# A helical minibinder on the surface of CheW

## The starting design and its footprint

The target is the chemotaxis protein CheW from Gluconobacter wancherniae, and the binder is a 75-residue helical miniprotein. All structures and binding outcomes here are computed by prediction, and none is measured in an experiment.

Target sequence: MEKVLIFTVGSQTYALDAACISEIRGKIQPTPLPGSPKEILGIINIRGKIFPVIDLGVRLSSDVVGEKKVIIIVESKEKSIGILVDNVSDIEDSSKFTLQNLPSTTPKNIQNLVTAIMSEGDRMIFFLEAEKIISEIAAV

Starting design: PEEDLEDFILSLVTDSGQSPIDWEAVDEFFRRARSPEVRRRLREFLESLRDVLPFMSPRGREIFRRFEEMLRALQ

Folding the sequences together gives this model.
Amino acid sequence: MEKVLIFTVGSQTYALDAACISEIRGKIQPTPLPGSPKEILGIINIRGKIFPVIDLGVRLSSDVVGEKKVIIIVESKEKSIGILVDNVSDIEDSSKFTLQNLPSTTPKNIQNLVTAIMSEGDRMIFFLEAEKIISEIAAV
Amino acid sequence: PEEDLEDFILSLVTDSGQSPIDWEAVDEFFRRARSPEVRRRLREFLESLRDVLPFMSPRGREIFRRFEEMLRALQ
């Protein structure tokens, strides 16, 4: 991992490995899928390719409703999904951050997707593993 | 053109209702899908749509399978 994409969901800041990102789009209204879990908003069609879209704020139980303006398309092992987030900030070198373990008291729903805290001075950023998000969606 | 055919498939597999399938519209769909290039694009679209099968209703999954079978039969 060399670079990370920094983005926000509610009051929290997250990062993804930039190598997993195939596209960043402004929000497209997903087509709802009846009976899907609440965090699955539906599907979008981008030039004939279908992506399920997960509302990351709902999945992580964010207490602040954000603007939900951006969909990040991530890919791992030939599988792709859309992740709805509030805003995307920047791409930064991962080397500027110190990795820290999550506290043992971290809620389980967060531990399932966030594998580390990335810190730089007063900045604390939750590192999300794209593979974990994609695997969770694929495990139906 | 191909977007219309893709939208047709999506409308059927994502329909939350219990309405009968309009088989005349399905027949028209396959008349328009006779071109090898159109068939190739639709097969690629269905492969992409397969990734969301687990989130479809049982009705949506059955409709998807029928489109998959029909396009395969046009080989």

The binder's helix 3 lies across a largely hydrophobic surface. Its Phe45, Ser48, Leu49 and Val52 surround the target's Ile50, while Pro54 and Phe55 reach the target's C-terminal Val140. From helix 1 and the following loop, Thr14 and Ser16 rest on the target's Thr31, Leu33 and Pro34, and Glu6 hydrogen-bonds to its Asn45.

Each step makes one or more swaps in the binder and is compared with the current lead, initially this design.

## Helix 3 and the loop beyond it

Step 1 is F45W, and predicted affinity is lower. Phe45 lies against the target's Gly48 and Ile50, whereas the tryptophan variant has no reliably placed complex. Glycine lets a flat ring approach the backbone closely, and the larger indole may not fit the same space.

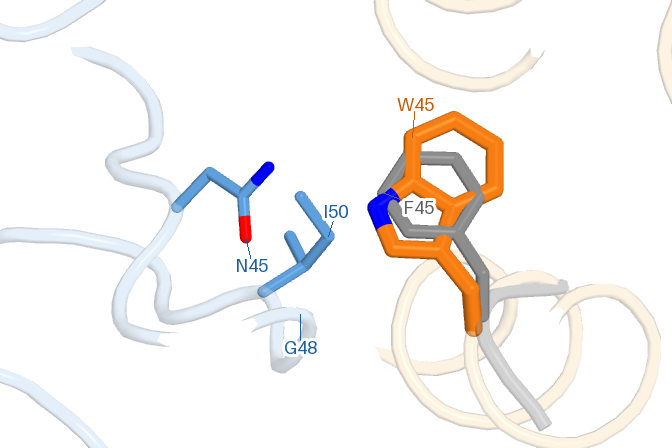
F45W near the target's Asn45, Gly48 and Ile50, with the old side chain gray, the new one orange and target residues blue. Only one of the repeated predictions is pictured each time, with dashes for its possible hydrogen bonds; some don't hold up in repeat predictions, and the text doesn't count them.

Step 2, S57T, is predicted to be neutral. The binder's loop residue Ser57 only grazes the target's Pro34, and threonine, with its extra methyl, settles against it. The binder's Phe55 gains a backbone hydrogen bond with the target's Gly35 and contact with Ser36, but leaves Ile40. These changes may cancel, and serine stays.

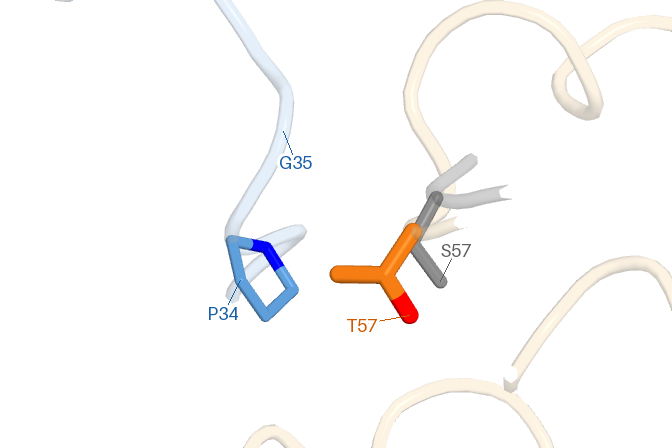
S57T beside the target's Pro34 and Gly35.

Step 3 introduces D51P, which scores below the current lead. Asp51 hardly reaches the target's Lys79, so there is little direct contact to lose, yet the docking becomes uncertain. Proline lacks a backbone NH and probably distorts helix 3 beside the interface residue Val52.

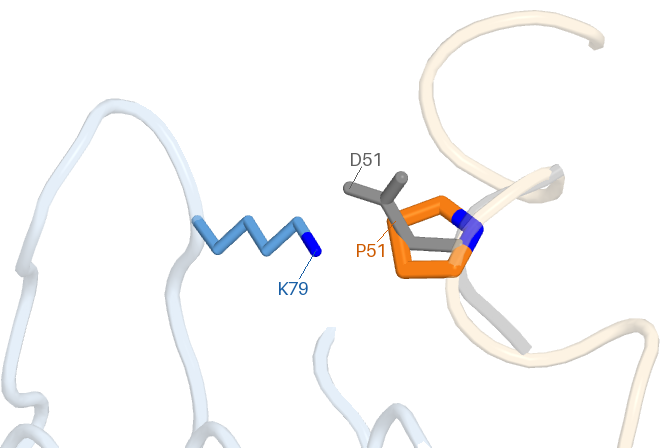
D51P with the target's Lys79.

With S57F in step 4, the predicted effect is negative. Serine's light touch on the target's Pro34 gives way to a complex that cannot be modelled with confidence. Aromatic rings often stack well on proline, but this loop may lack the room.

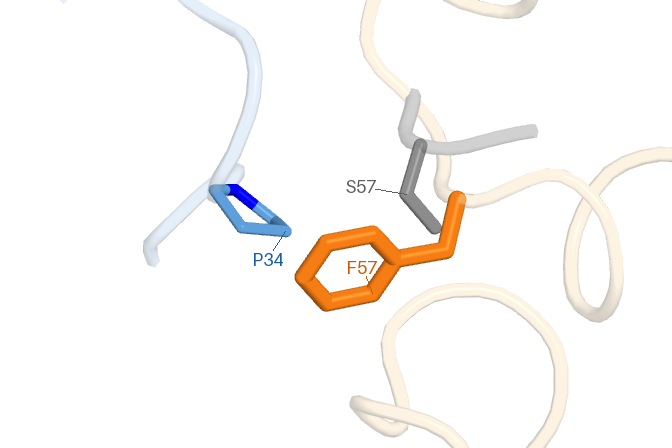
S57F next to the target's Pro34.

Step 5, L49I, is inferior by the score. Leu49 presses on the target's Ile50, and its isomer yields no dependable binding arrangement. Isoleucine branches nearer the backbone and favors helices less, so shape may matter here as much as hydrophobicity.

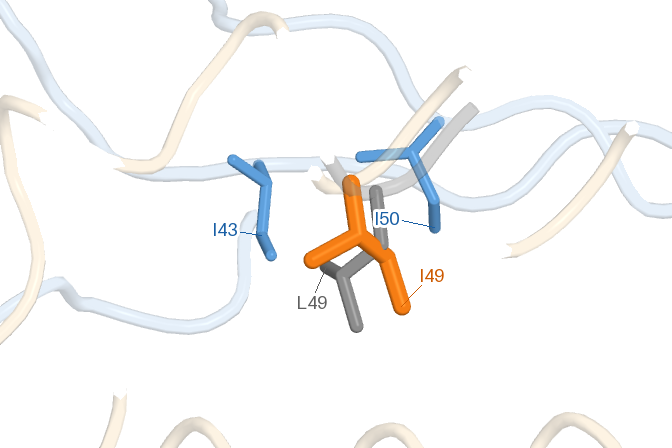
L49I facing the target's Ile43 and Ile50.

## Helix 1 and the target's Thr31–Pro34 loop

In step 6, T14F is predicted to be deleterious. Thr14 fits against the target's Thr31 and Leu33, but with phenylalanine the binder's placement is unresolved. The ring plausibly crowds this loop.

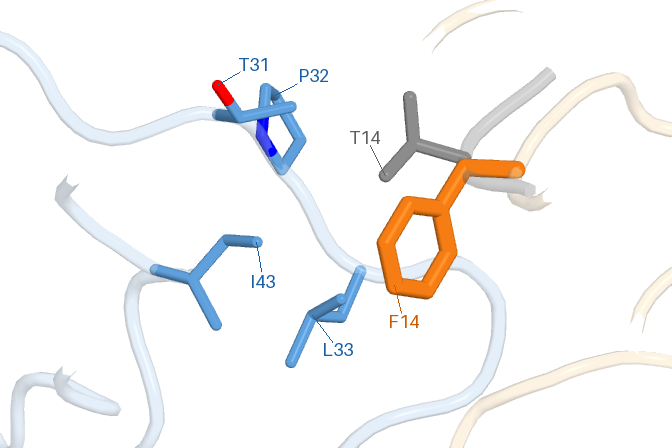
T14F among the target's Thr31, Pro32, Leu33 and Ile43.

Step 7 tries S57M, and predicted affinity falls. The faint contact between Ser57 and the target's Pro34 again gives way to an uncertain complex. Since threonine is tolerated while both flexible methionine and rigid phenylalanine are not, the position seems to need a small residue, perhaps one with a hydroxyl.

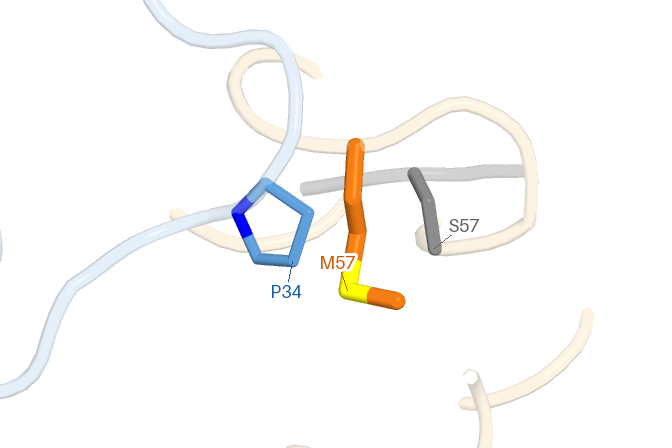
S57M near the target's Pro34, with the variant laid onto the earlier design's pose.

T14Y, in step 8, scores below the current lead. Threonine's fit against the target's Thr31 and Leu33 is replaced by no trustworthy docking. A hydroxyl on the ring does not rescue it, which is consistent with a problem of bulk.

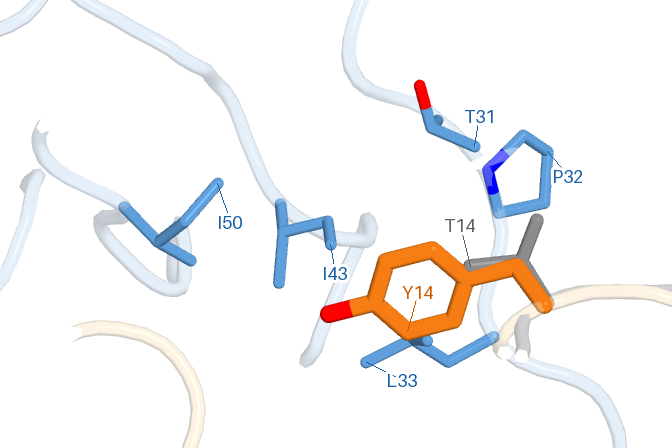
T14Y, laid onto the earlier design's pose, with the target's Thr31, Pro32, Leu33, Ile43 and Ile50.

For step 9, E6F, predicted affinity is essentially unchanged. Glutamate's hydrogen bond to the target's Asn45 is exchanged for a ring lying on Gly48. The polar and nonpolar contacts appear to be worth about the same, and the starting design remains the current lead.

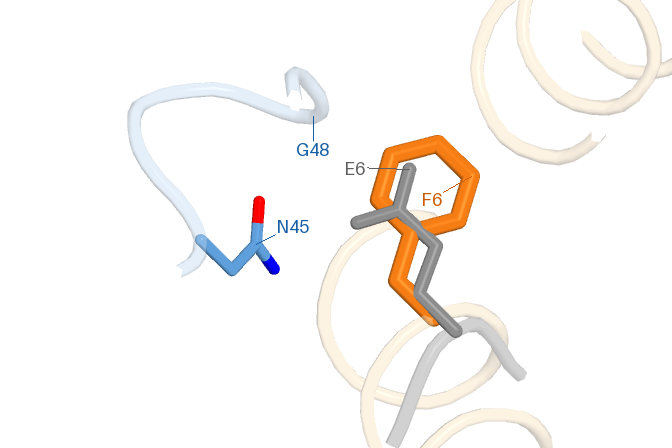
E6F beside the target's Asn45 and Gly48.

## Helix 4 and the surroundings of the target's Ile50

Step 10 makes the swap F67I, and the predicted effect is positive. Neither side chain at this helix 4 position keeps contact with the target, so the interface contacts do not explain the gain. A change in the binder's internal packing is one possibility. The variant becomes the current lead.

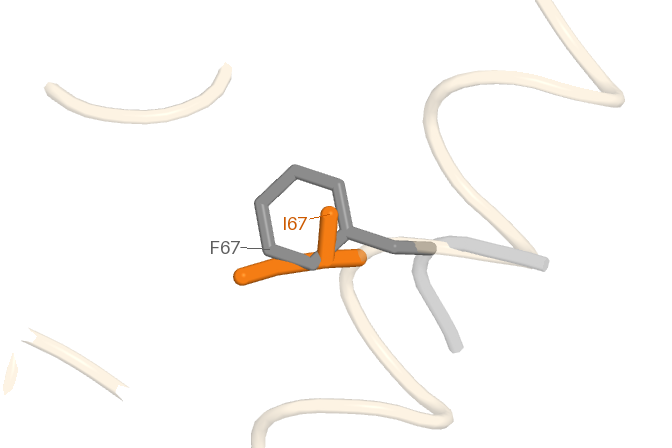
F67I, with no target residue close enough to be drawn.

Step 11, S48A, scores far below the current lead. Ser48 sits against the target's Lys49 and Ile50 and hydrogen-bonds to the Ile50 backbone. With alanine, no convincing complex emerges. Alanine suits a helix and removes only the hydroxyl, so that group probably anchors the binder to the edge of the target's strand.

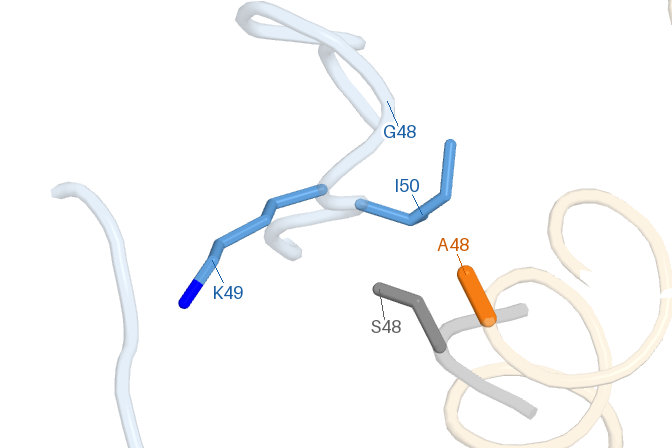
S48A opposite the target's Gly48, Lys49 and Ile50.

Step 12 combines L10R with S48H, and predicted affinity is much lower. The binder's Leu10 and Ser48 both contact the target's Ile50 beforehand, and afterwards the docking is unreliable. Arginine brings charge to a hydrophobic contact, while histidine is probably too large to reproduce serine's hydrogen bond. Either swap, or both, could be responsible.

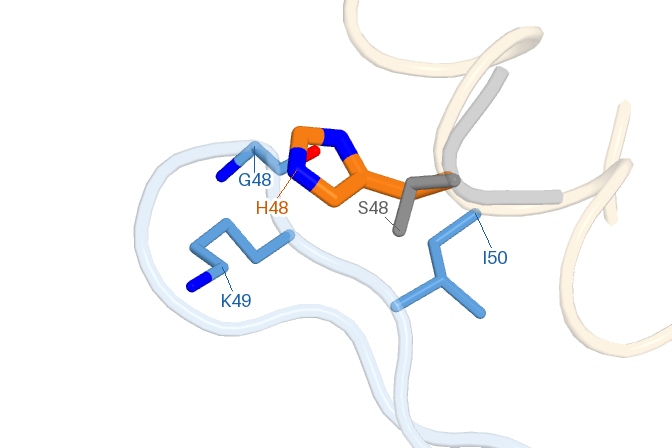
S48H, one of the paired swaps, with the target's Gly48, Lys49 and Ile50.

## The patch around the target's Val140, and helix 4

Step 13, F55L, is predicted to be strongly beneficial. In the current lead, Phe55 contacts the target's Ile40, Ile137 and Val140, whereas leucine contacts Leu33 and Val140. A smaller, branched side chain may nest more easily among these aliphatic groups and let helix 3 seat better. Leu55 is carried forward alongside Ile67.

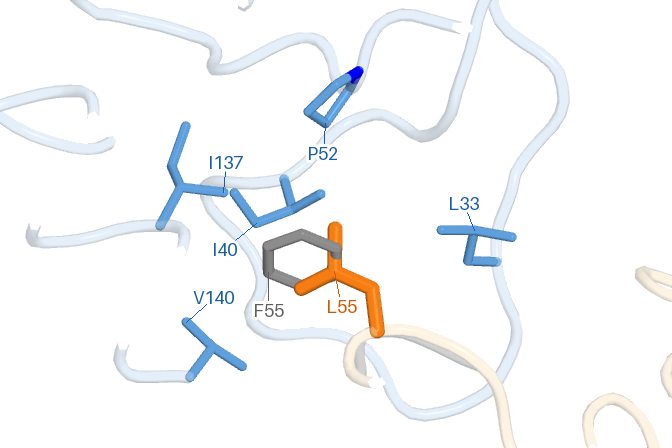
F55L amid the target's Leu33, Ile40, Pro52, Ile137 and Val140.

With F64L in step 14, the design is markedly inferior by the score. Neither residue at this helix 4 position has lasting contact with the target, and the binder's Leu55 even gains contact with the target's Ile137. The contacts do not account for the loss. Phe64 may support the binder's fold in a way that leucine cannot, and it is retained.

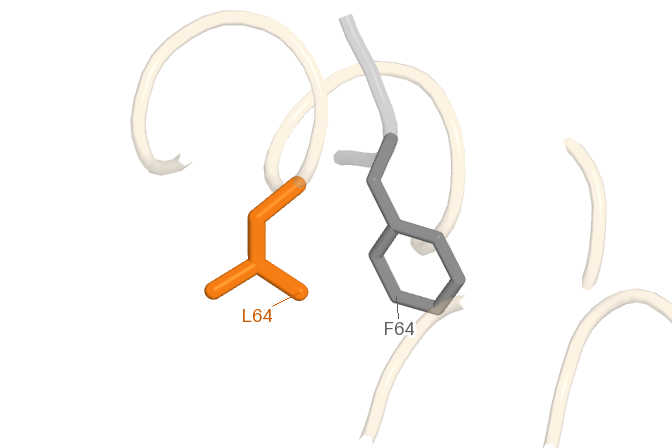
F64L, with the old binder laid onto the new pose and no target residue near enough to draw.

## The helix 1 face and the tip of helix 3

Step 15 is T14I, and the predicted effect is strongly negative. Threonine touches the target's Thr31 in the current lead, while isoleucine meets Leu33 and Ile43 instead. The binder's Leu10 also gains contact with Ile43, and its Met56 with Leu33, so added hydrophobic contact is no guarantee of a better prediction. Like both aromatic replacements, isoleucine is larger and less polar than threonine, which suggests that this site prefers a compact polar residue.

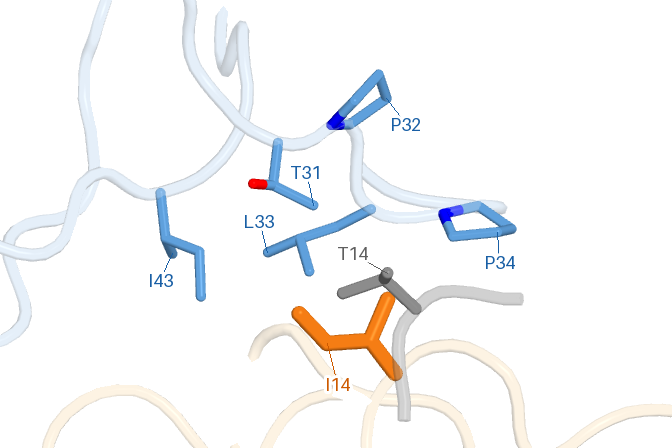
T14I near the target's Thr31, Pro32, Leu33, Pro34 and Ile43.

In step 16, L10I scores above the current lead. By this stage Leu10 only skims the target's Ile43, Asn45 and Ile50, whereas isoleucine rests firmly on Thr31 and Asn45. Branching near the backbone seems to place its bulk where the target can meet it, although the same exchange is unfavorable at binder position 49. Ile10 joins the current lead.

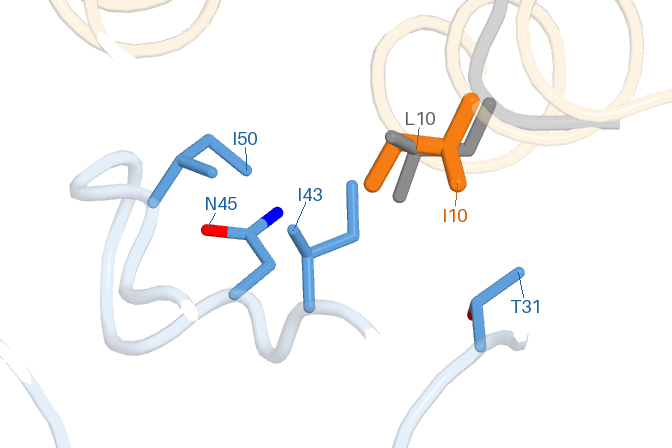
L10I with the target's Thr31, Ile43, Asn45 and Ile50.

Step 17 pairs E2L with P54H, and predicted affinity is higher. Binder position 2 makes no persistent target contact with either side chain. Pro54 now only brushes the target's Val140, while histidine lies against Ala138 and Val140 and hydrogen-bonds to the Ile137 backbone. Meanwhile, the binder's Leu55 loses contact with the target's Pro52. Histidine's ability both to pack and to bond offers a plausible explanation, but neither swap is tested alone. Both are kept.

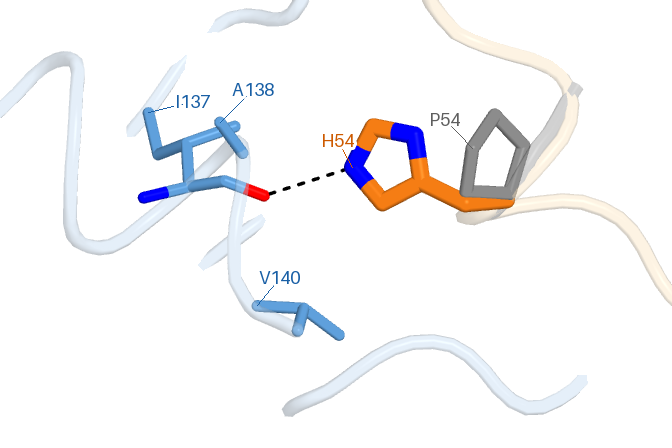
P54H beside the target's Ile137, Ala138 and Val140.

## The assembled interface

The best design overall carries E2L, L10I, P54H, F55L and F67I. It scores far above the starting design, and its interface is predicted with confidence.

Final design: PLEDLEDFIISLVTDSGQSPIDWEAVDEFFRRARSPEVRRRLREFLESLRDVLHLMSPRGREIFRRIEEMLRALQ

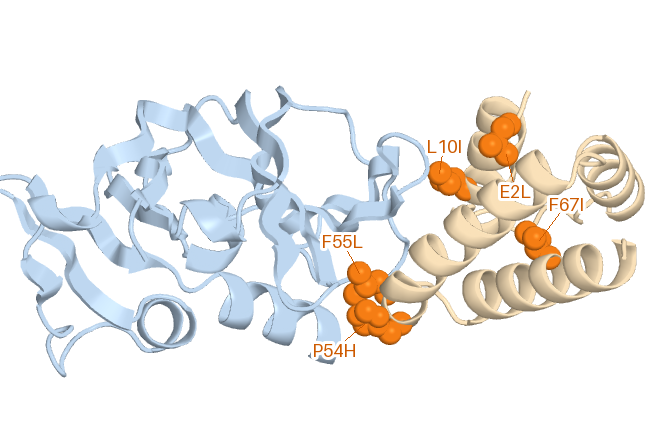
The whole final complex, with the target pale blue, the binder pale orange and side chains that differ from the start shown as orange spheres.

## What CheW wants from a binder

The predictions favor a close-fitting hydrophobic face around the target's Ile50, formed by the binder's Phe45, Leu49 and Val52, with Ser48 hydrogen-bonding to the Ile50 backbone. At the tip of helix 3, they prefer leucine to phenylalanine at position 55, against the target's Leu33, Ile40 and Val140. Histidine at binder position 54 reaches the target's Ile137 backbone, though its benefit is seen only together with Leu2.

On helix 1, the predictions favor isoleucine at position 10 and a small, polar threonine at 14, both against the target's Thr31. Binder position 6 accepts glutamate or phenylalanine, and position 57 serine or threonine. Away from the interface, Phe64 and Ile67 are preferred.

They disfavor larger side chains at binder positions 14 and 45, long or aromatic ones at 57, isoleucine at 49 and proline at 51. The steepest predicted penalties from single swaps come from removing the Ser48 hydroxyl, shrinking Phe64 to leucine and replacing Thr14 with isoleucine.